The target is S-methyl-5-thioribose-1-phosphate isomerase, possibly a single domain of it.

Target sequence: MKTGAVQWVIVGADRICANGDTANKIGTYQLAIAARHHGVRFMVVAPSSTVDMETVDGSQIEIEQRDPGELYGVGGTRTVAEGIAAWNPVFDVTPGELIDAIVTERGVILIPTVASMRAAFGG

Starting nanobody (VHH), numbered sequentially along the chain: QVQLVESGGGLVQAGGSLKVSCAASGRTSSIGIMAWFRQAPGKEREFVSGINTRGIAVYADSVKGRFTISRDNTKNTVSLQMDSLKPEDTAVYYCAALSPEYYFGFYAKDYDYWGQGTQVTVSS

Predicted complex (target, then binder):
Amino acid sequence: MKTGAVQWVIVGADRICANGDTANKIGTYQLAIAARHHGVRFMVVAPSSTVDMETVDGSQIEIEQRDPGELYGVGGTRTVAEGIAAWNPVFDVTPGELIDAIVTERGVILIPTVASMRAAFGG
Amino acid sequence: QVQLVESGGGLVQAGGSLKVSCAASGRTSSIGIMAWFRQAPGKEREFVSGINTRGIAVYADSVKGRFTISRDNTKNTVSLQMDSLKPEDTAVYYCAALSPEYYFGFYAKDYDYWGQGTQVTVSS
Repeated sequence: MKTGAVQWVIVGADRICANGDTANKIGTYQLAIAARHHGVRFMVVAPSSTVDMETVDGSQIEIEQRDPGELYGVGGTRTVAEGIAAWNPVFDVTPGELIDAIVTERGVILIPTVASMRAAFGG
Repeated sequence: QVQLVESGGGLVQAGGSLKVSCAASGRTSSIGIMAWFRQAPGKEREFVSGINTRGIAVYADSVKGRFTISRDNTKNTVSLQMDSLKPEDTAVYYCAALSPEYYFGFYAKDYDYWGQGTQVTVSS
């Protein structure tokens, strides 16, 4: 820990969105909620390569997980056969508002927001 | 424009303490992060510690627990108290400044303004 005696929960990430929303293994979101409830700070530690500034927020990741091989949504329609439409998420998404710091090899982002993420990774 | 001037460097024996300081002048209201980097002979500049306007500090692992950064927003100064000094702490210590307040960059290229440096030498 680099911030003194403050208690931190530390997790990894598979993907970090432009607003700080973070996809990680199932259970990460619940851990972030528990940390906030108990006044424990929540830190994401990951390589800068996990930061995807082209993905606006975590809702896009949730859409991709539901059917990664098919199109969802407005403007596109695909028929999914009965029996294969089961929801089976591999990752959950923790909103950036529950994350107190993002740490990469490039630096530390406190209070991840669209603005702070853009300052660190945007152009 | 912002000018940064370091002071307080010198020679100290291993196990000793030293305090370096940096005064900012000019357009200081634009400074979000004030940081210390150091450069040992033959090595690249490395991040030592940084502090934002709200007093939140970040430390490199190699100095955590031994170094303490502090900032006086009224005087626009940052100080680095260096305790339990080791010969490997020998370097030129540079003050640096960065406009965004919530991003502590670890690379020299992240910082907009630089001082000229102050030599710290730790003898065994």

Every structure and binding outcome here comes from computation, and none has been measured.

## Design 1: positions 103 and 104

The paired CDR3 swaps p.Tyr103Ser/p.Phe104Val likely make the nanobody a looser binder than the incumbent, which is the starting sequence. Binder Tyr103 hydrogen-bonds to the backbone of target Arg106 and packs against target Gly107, Ile109 and Ala120. Binder Phe104 pairs backbone to backbone with target Val108 and rests on that residue and Leu110. The variant cannot be placed on the target with confidence. Losing both rings plausibly removes too much buried surface, though neither swap can be blamed individually. The incumbent stays.

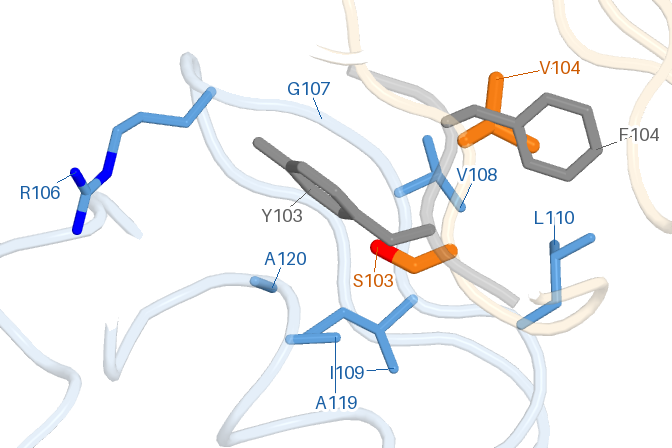
The p.Tyr103Ser/p.Phe104Val swaps, with old side chains in gray, new ones in orange, and target Arg106 to Leu110, Ala119 and Ala120 in blue. Only one of the repeated predictions is pictured each time, with dashes for its possible hydrogen bonds; the text goes by what most predictions agree on, which may be fewer bonds.

## Design 2: position 104

If the binder takes on p.Phe104His, its engagement with the target will likely be preserved. Histidine keeps the backbone hydrogen bond to target Val108 and the packing on Leu110, but no longer packs on Val108. Nearby, binder Tyr103 picks up target Ala119. A smaller, more polar ring appears sufficient here, perhaps because the main chain does much of the work. The swap is not kept.

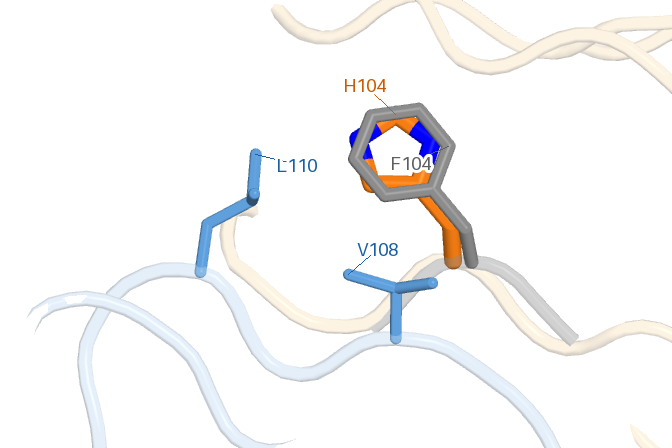
The p.Phe104His swap beside target Val108 and Leu110.

## Design 3: positions 100 and 103

Predicted binding strength for the p.Pro100Leu/p.Tyr103Trp variant is higher than for the incumbent. In CDR3, binder Pro100 sits against target Ala119, which the leucine only grazes. Tryptophan gives up the tyrosine's hydrogen bond but spreads over target Arg106 and Val108 as well as Gly107, Ile109 and Ala120. Broader packing could help, as could releasing proline's backbone constraint, and this design cannot separate the two. Both swaps enter the incumbent.

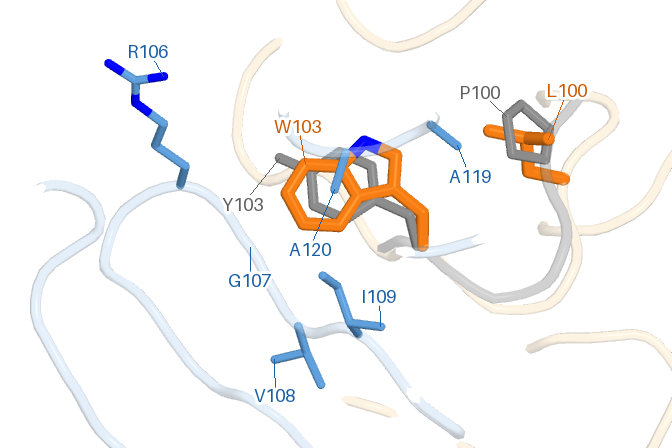
The p.Pro100Leu/p.Tyr103Trp swaps with target Arg106 to Ile109, Ala119 and Ala120.

## Design 4: position 102

The CDR3 swap p.Tyr102Glu likely leaves binding neither tighter nor looser. In the incumbent, binder Tyr102 forms a backbone hydrogen bond with target Leu110 and packs on Leu110 and Ile111. Glutamate retains the bond and the Leu110 contact while losing Ile111. Its methylene groups may stand in for part of the ring, leaving the charge exposed to water. Tyrosine stays.

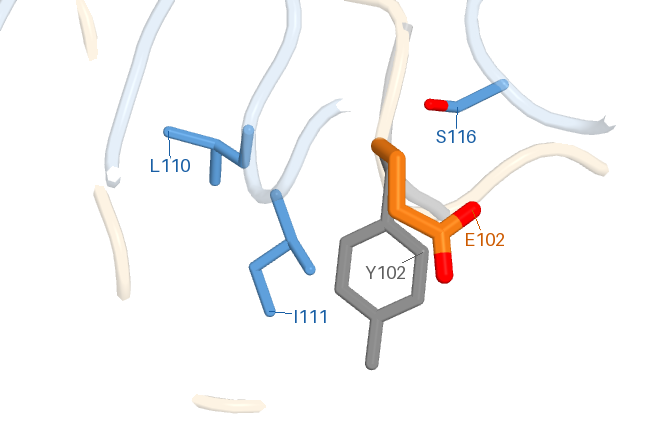
The p.Tyr102Glu swap near target Leu110, Ile111 and Ser116.

## Design 5: position 102

With p.Tyr102Ile, engagement with the target will likely be impaired. Isoleucine holds the backbone bond and the packing with target Leu110, and trades Ile111 for Ser116. Losing Ile111 is an unconvincing explanation, since glutamate loses it too. A short side chain branched close to the backbone may simply fit less well. The incumbent is unchanged.

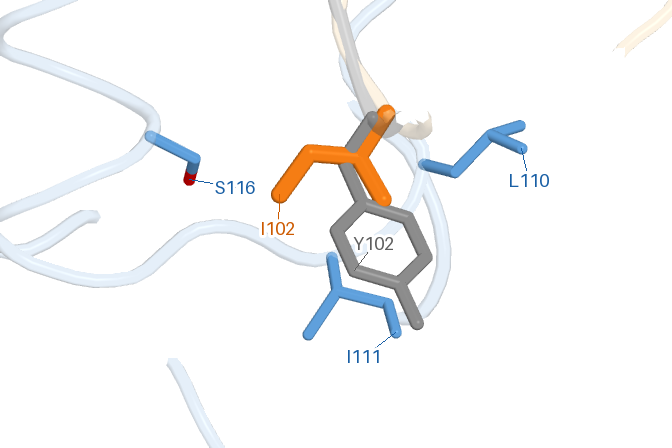
The p.Tyr102Ile swap near target Leu110, Ile111 and Ser116.

## Design 6: position 53

Predicted binding for the p.Thr53Ser variant is level with the incumbent. Neither threonine nor serine at this CDR2 position makes a lasting contact with the target, so removing a methyl group presumably goes unnoticed at the interface. Threonine is retained.

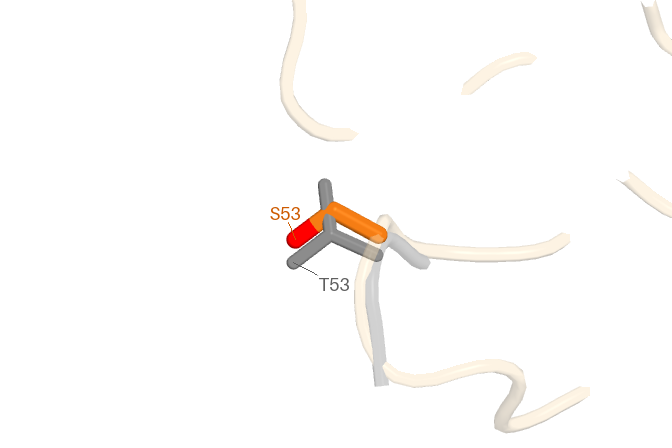
The p.Thr53Ser swap, with no target residue close enough to draw.

## Design 7: position 102

The p.Tyr102Asn swap likely makes the nanobody a much looser binder. Where tyrosine pairs with the backbone of target Leu110 and covers Leu110 and Ile111, the asparagine variant has no reliable bound arrangement. Polarity alone seems insufficient to explain this, given glutamate. Asparagine is shorter and tends to disfavor an extended backbone, which could unsettle the pairing. The swap is dropped.

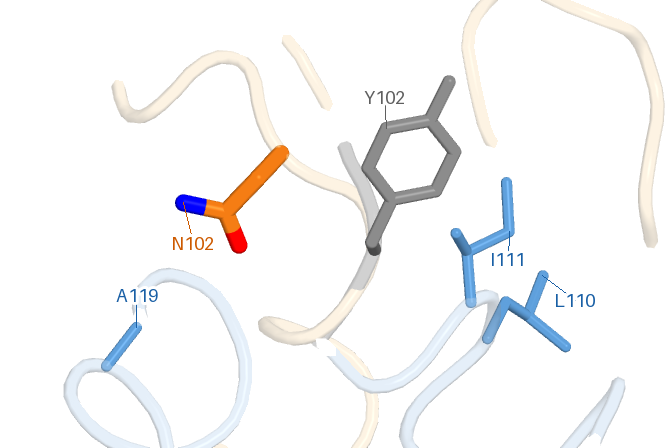
The p.Tyr102Asn variant laid onto the earlier design's pose, with target Leu110, Ile111 and Ala119.

## Design 8: position 106

If the binder takes on p.Phe106Trp in CDR3, its engagement will likely be weakened. Both rings pack on target Arg106, Gly107 and Val108, and the backbone hydrogen bond to Arg106 survives. The losses are elsewhere: binder Val58 leaves target Val108, and binder Tyr107 leaves target Arg106. The larger indole probably displaces its neighbors without reaching anything new. Phenylalanine stays.

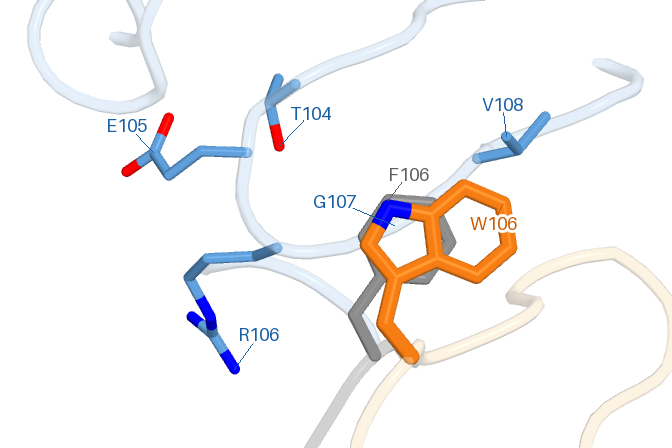
The p.Phe106Trp swap against target Thr104 to Val108.

## Design 9: position 98

Binding for the p.Leu98Ser variant is predicted to be stronger than for the incumbent. Neither residue, near the start of CDR3, touches the target consistently, so contacts do not explain the gain. A small polar side chain might let the loop settle more favorably, but that is conjecture. Ser98 joins Leu100 and Trp103 in the incumbent.

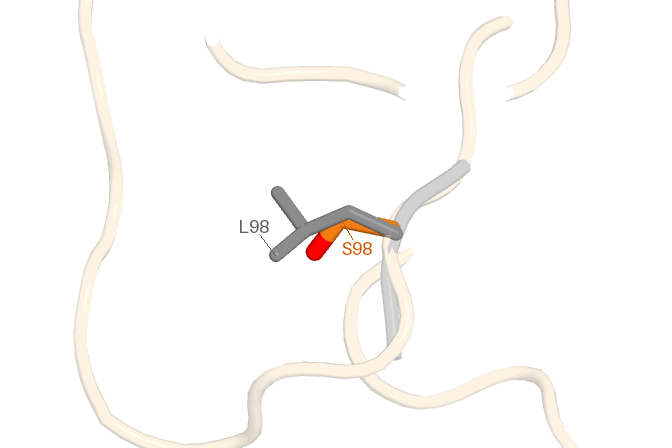
The p.Leu98Ser swap, with no target residue within drawing range.

## Design 10: position 103

The p.Trp103Ser swap likely loosens binding greatly. Binder Trp103 lies across target Arg106 to Ile109 and reaches Ala120, bridging a strand and a helix. Serine merely brushes target Val108, Ile109, Ser116 and Ala120, and probably leaves this largely nonpolar surface unfilled. The result suggests that Ser103 alone could account for the loss in design 1, although the background differs. Tryptophan is kept.

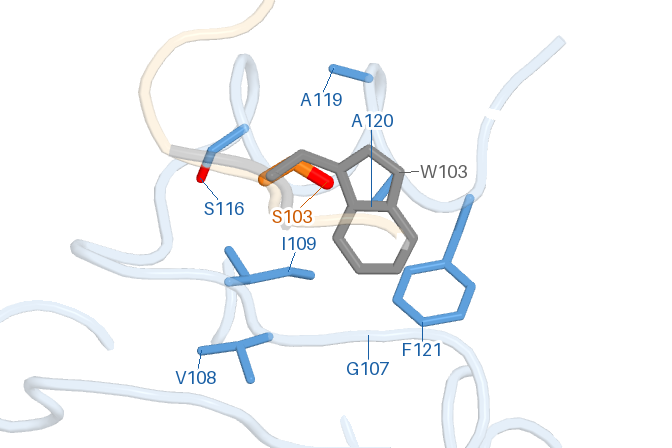
The p.Trp103Ser swap with target Gly107 to Ile109, Ser116 and Ala119 to Phe121.

## Design 11: position 100

With p.Leu100Ile, engagement will likely be maintained. In the current incumbent, binder Leu100 packs on Ala119 of the target helix, and isoleucine does the same. This small nonpolar contact seems indifferent to where the side chain branches. Leucine remains.

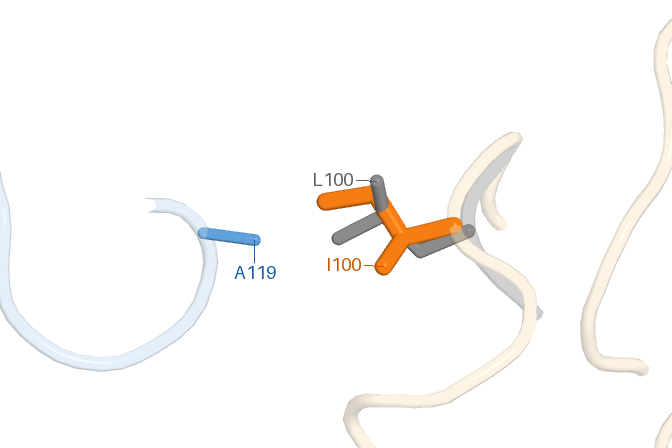
The p.Leu100Ile swap beside target Ala119.

## Design 12: position 58

Computed binding strength for the p.Val58Leu variant is on a par with the incumbent. Both valine and leucine at this CDR2 position rest on target Val108. There appears to be room for the extra carbon, but it finds no new partner. The swap is not adopted.

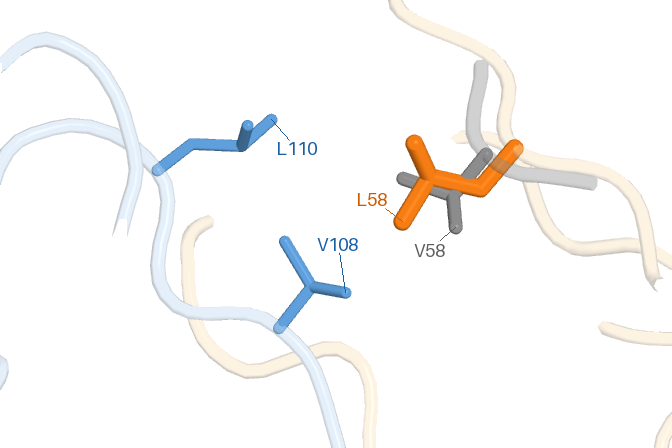
The p.Val58Leu swap near target Val108 and Leu110.

## Design 13: position 106

The p.Phe106His swap likely makes the nanobody a far looser binder. Histidine preserves the backbone bond to target Arg106 and the packing on Arg106 and Gly107, but loses Val108. The smaller, polar ring is presumably a poor cover for that hydrophobic side chain. Together with the tryptophan result, this points to a site that is selective for both size and character. The incumbent stands.

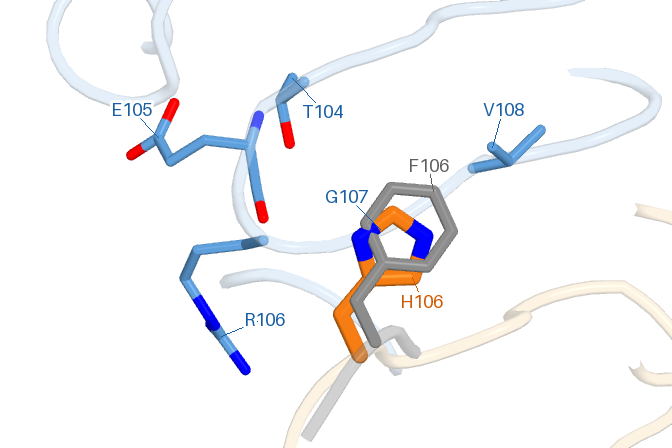
The p.Phe106His swap against target Thr104 to Val108.

## Design 14: position 109

If the binder takes on p.Lys109Arg, its engagement will likely be about the same. Binder Lys109 in CDR3 places a positive charge close to target Arg106, and so does arginine. Any repulsion presumably persists, so the swap says little about removing the charge. Lysine stays.

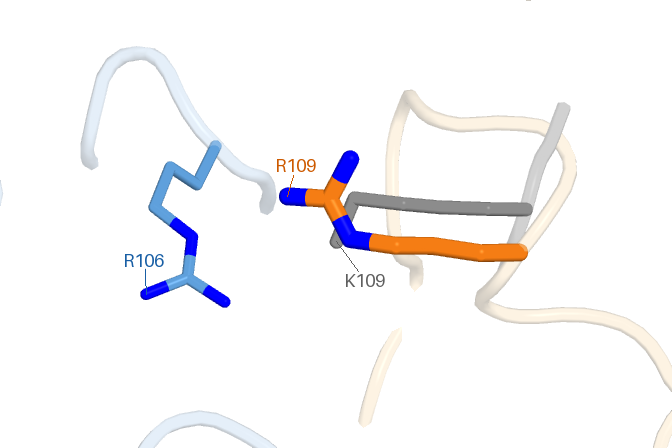
The p.Lys109Arg swap near target Arg106.

## Design 15: position 103

Predicted binding for the p.Trp103Tyr variant matches the incumbent. Tyrosine still packs on target Gly107 to Ile109 and Ala120, and replaces the tryptophan's packing on Arg106 with a hydrogen bond to that residue's backbone. Either large aromatic seems to serve, which cautions against crediting the gain in design 3 to tryptophan alone. Trp103 carries on.

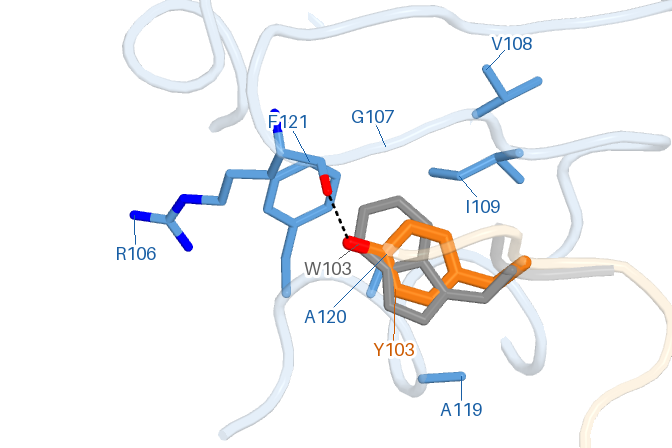
The p.Trp103Tyr swap with target Arg106 to Ile109 and Ala119 to Phe121.

## Design 16: position 105

The p.Gly105Tyr swap likely makes binding much looser. Binder Gly105 only skims target Arg106 and Gly107, yet with tyrosine there the complex cannot be modelled with confidence. This CDR3 glycine lies between Phe104 and Phe106, which both bond to the target's backbone. It may permit a bend, or a close approach, that a bulky residue cannot. Glycine is retained.

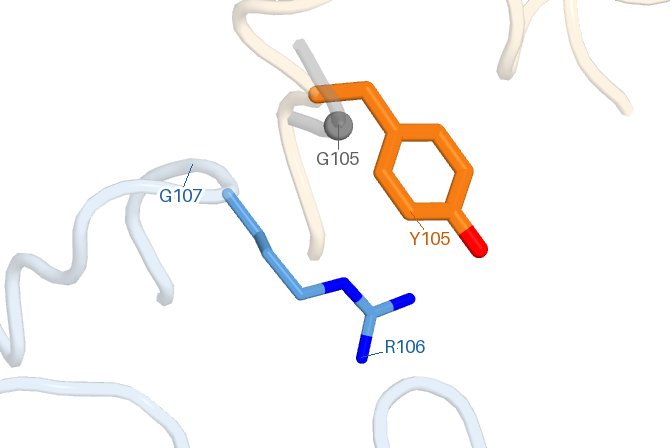
The p.Gly105Tyr swap beside target Arg106 and Gly107.

## Design 17: position 102

If the incumbent, now carrying Ser98, takes on p.Tyr102Ile, its engagement will likely be severely impaired. The backbone bond to target Leu110 persists, but the side chain leaves both Leu110 and Ile111 and packs only on Ser116. The direction agrees with design 5, and the added loss of Leu110 packing may explain the steeper predicted drop. Tyrosine stays.

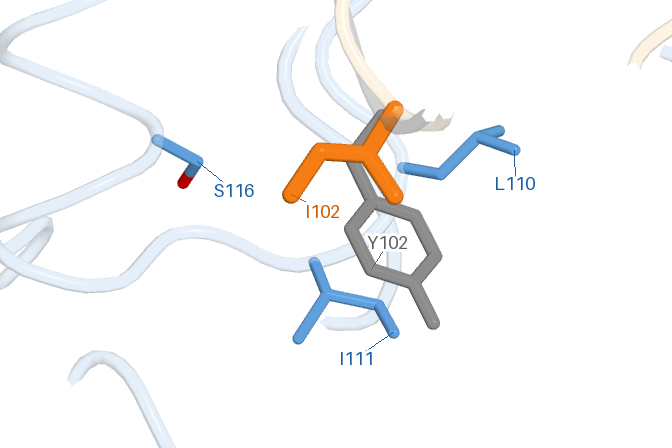
The p.Tyr102Ile swap near target Leu110, Ile111 and Ser116.

## Design 18: position 56

Predicted binding strength for the p.Ile56Met variant is higher than for the incumbent. Binder Ile56 in CDR2 packs on target Leu110, while methionine reaches both Leu110 and Ile111. Binder Val58 also gains contact with target Leu110. The longer, flexible side chain probably lets CDR2 cover more of this hydrophobic patch. The swap is kept.

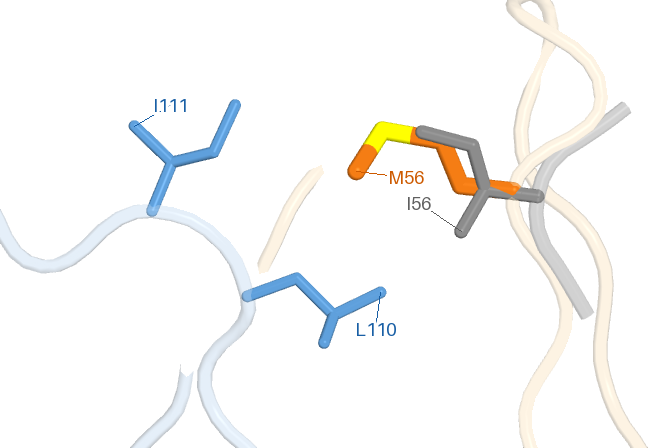
The p.Ile56Met swap beside target Leu110 and Ile111.

## The resulting binder

The best design overall carries p.Ile56Met/p.Leu98Ser/p.Pro100Leu/p.Tyr103Trp. It is predicted to bind far better than the starting nanobody, with a confidently modelled interface.

Final sequence: QVQLVESGGGLVQAGGSLKVSCAASGRTSSIGIMAWFRQAPGKEREFVSGINTRGMAVYADSVKGRFTISRDNTKNTVSLQMDSLKPEDTAVYYCAASSLEYWFGFYAKDYDYWGQGTQVTVSS

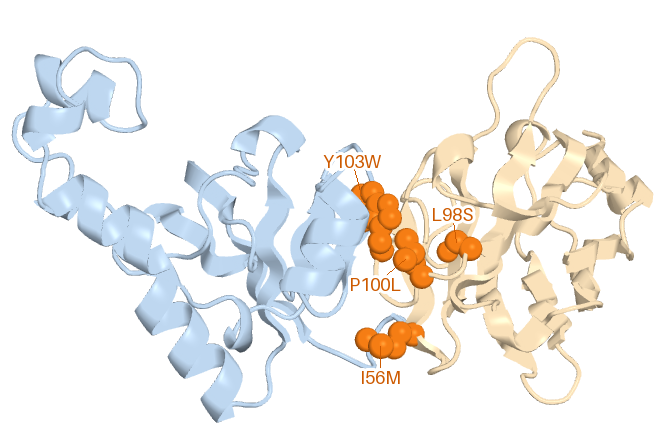
The final complex, with the target in pale blue, the binder in pale orange and side chains that differ from the start as orange spheres.

## What the target wants

The predictions favor a CDR3 that runs along the target's strand, with the backbones of binder residues 102, 104 and 106 hydrogen-bonded to target Leu110, Val108 and Arg106, respectively. Side chains matter too, since several variants keep their backbone bond and still lose predicted affinity.

On the binder, position 103 favors a large aromatic, tryptophan or tyrosine, spanning the target's strand and helix. Position 106 favors phenylalanine over both tryptophan and histidine. Position 102 accepts tyrosine or glutamate, and position 104 accepts phenylalanine or histidine. Around this core, the models favor methionine at 56 to reach target Leu110 and Ile111, and accept valine or leucine at 58 and leucine or isoleucine at 100. Serine is preferred to leucine at 98 for reasons the contacts do not reveal, while the conservative swaps at 53 and 109 make little predicted difference.

The predictions argue against shrinking binder position 103 to serine, placing isoleucine or asparagine at 102, altering the ring at 106, or replacing Gly105 with a bulky residue such as tyrosine.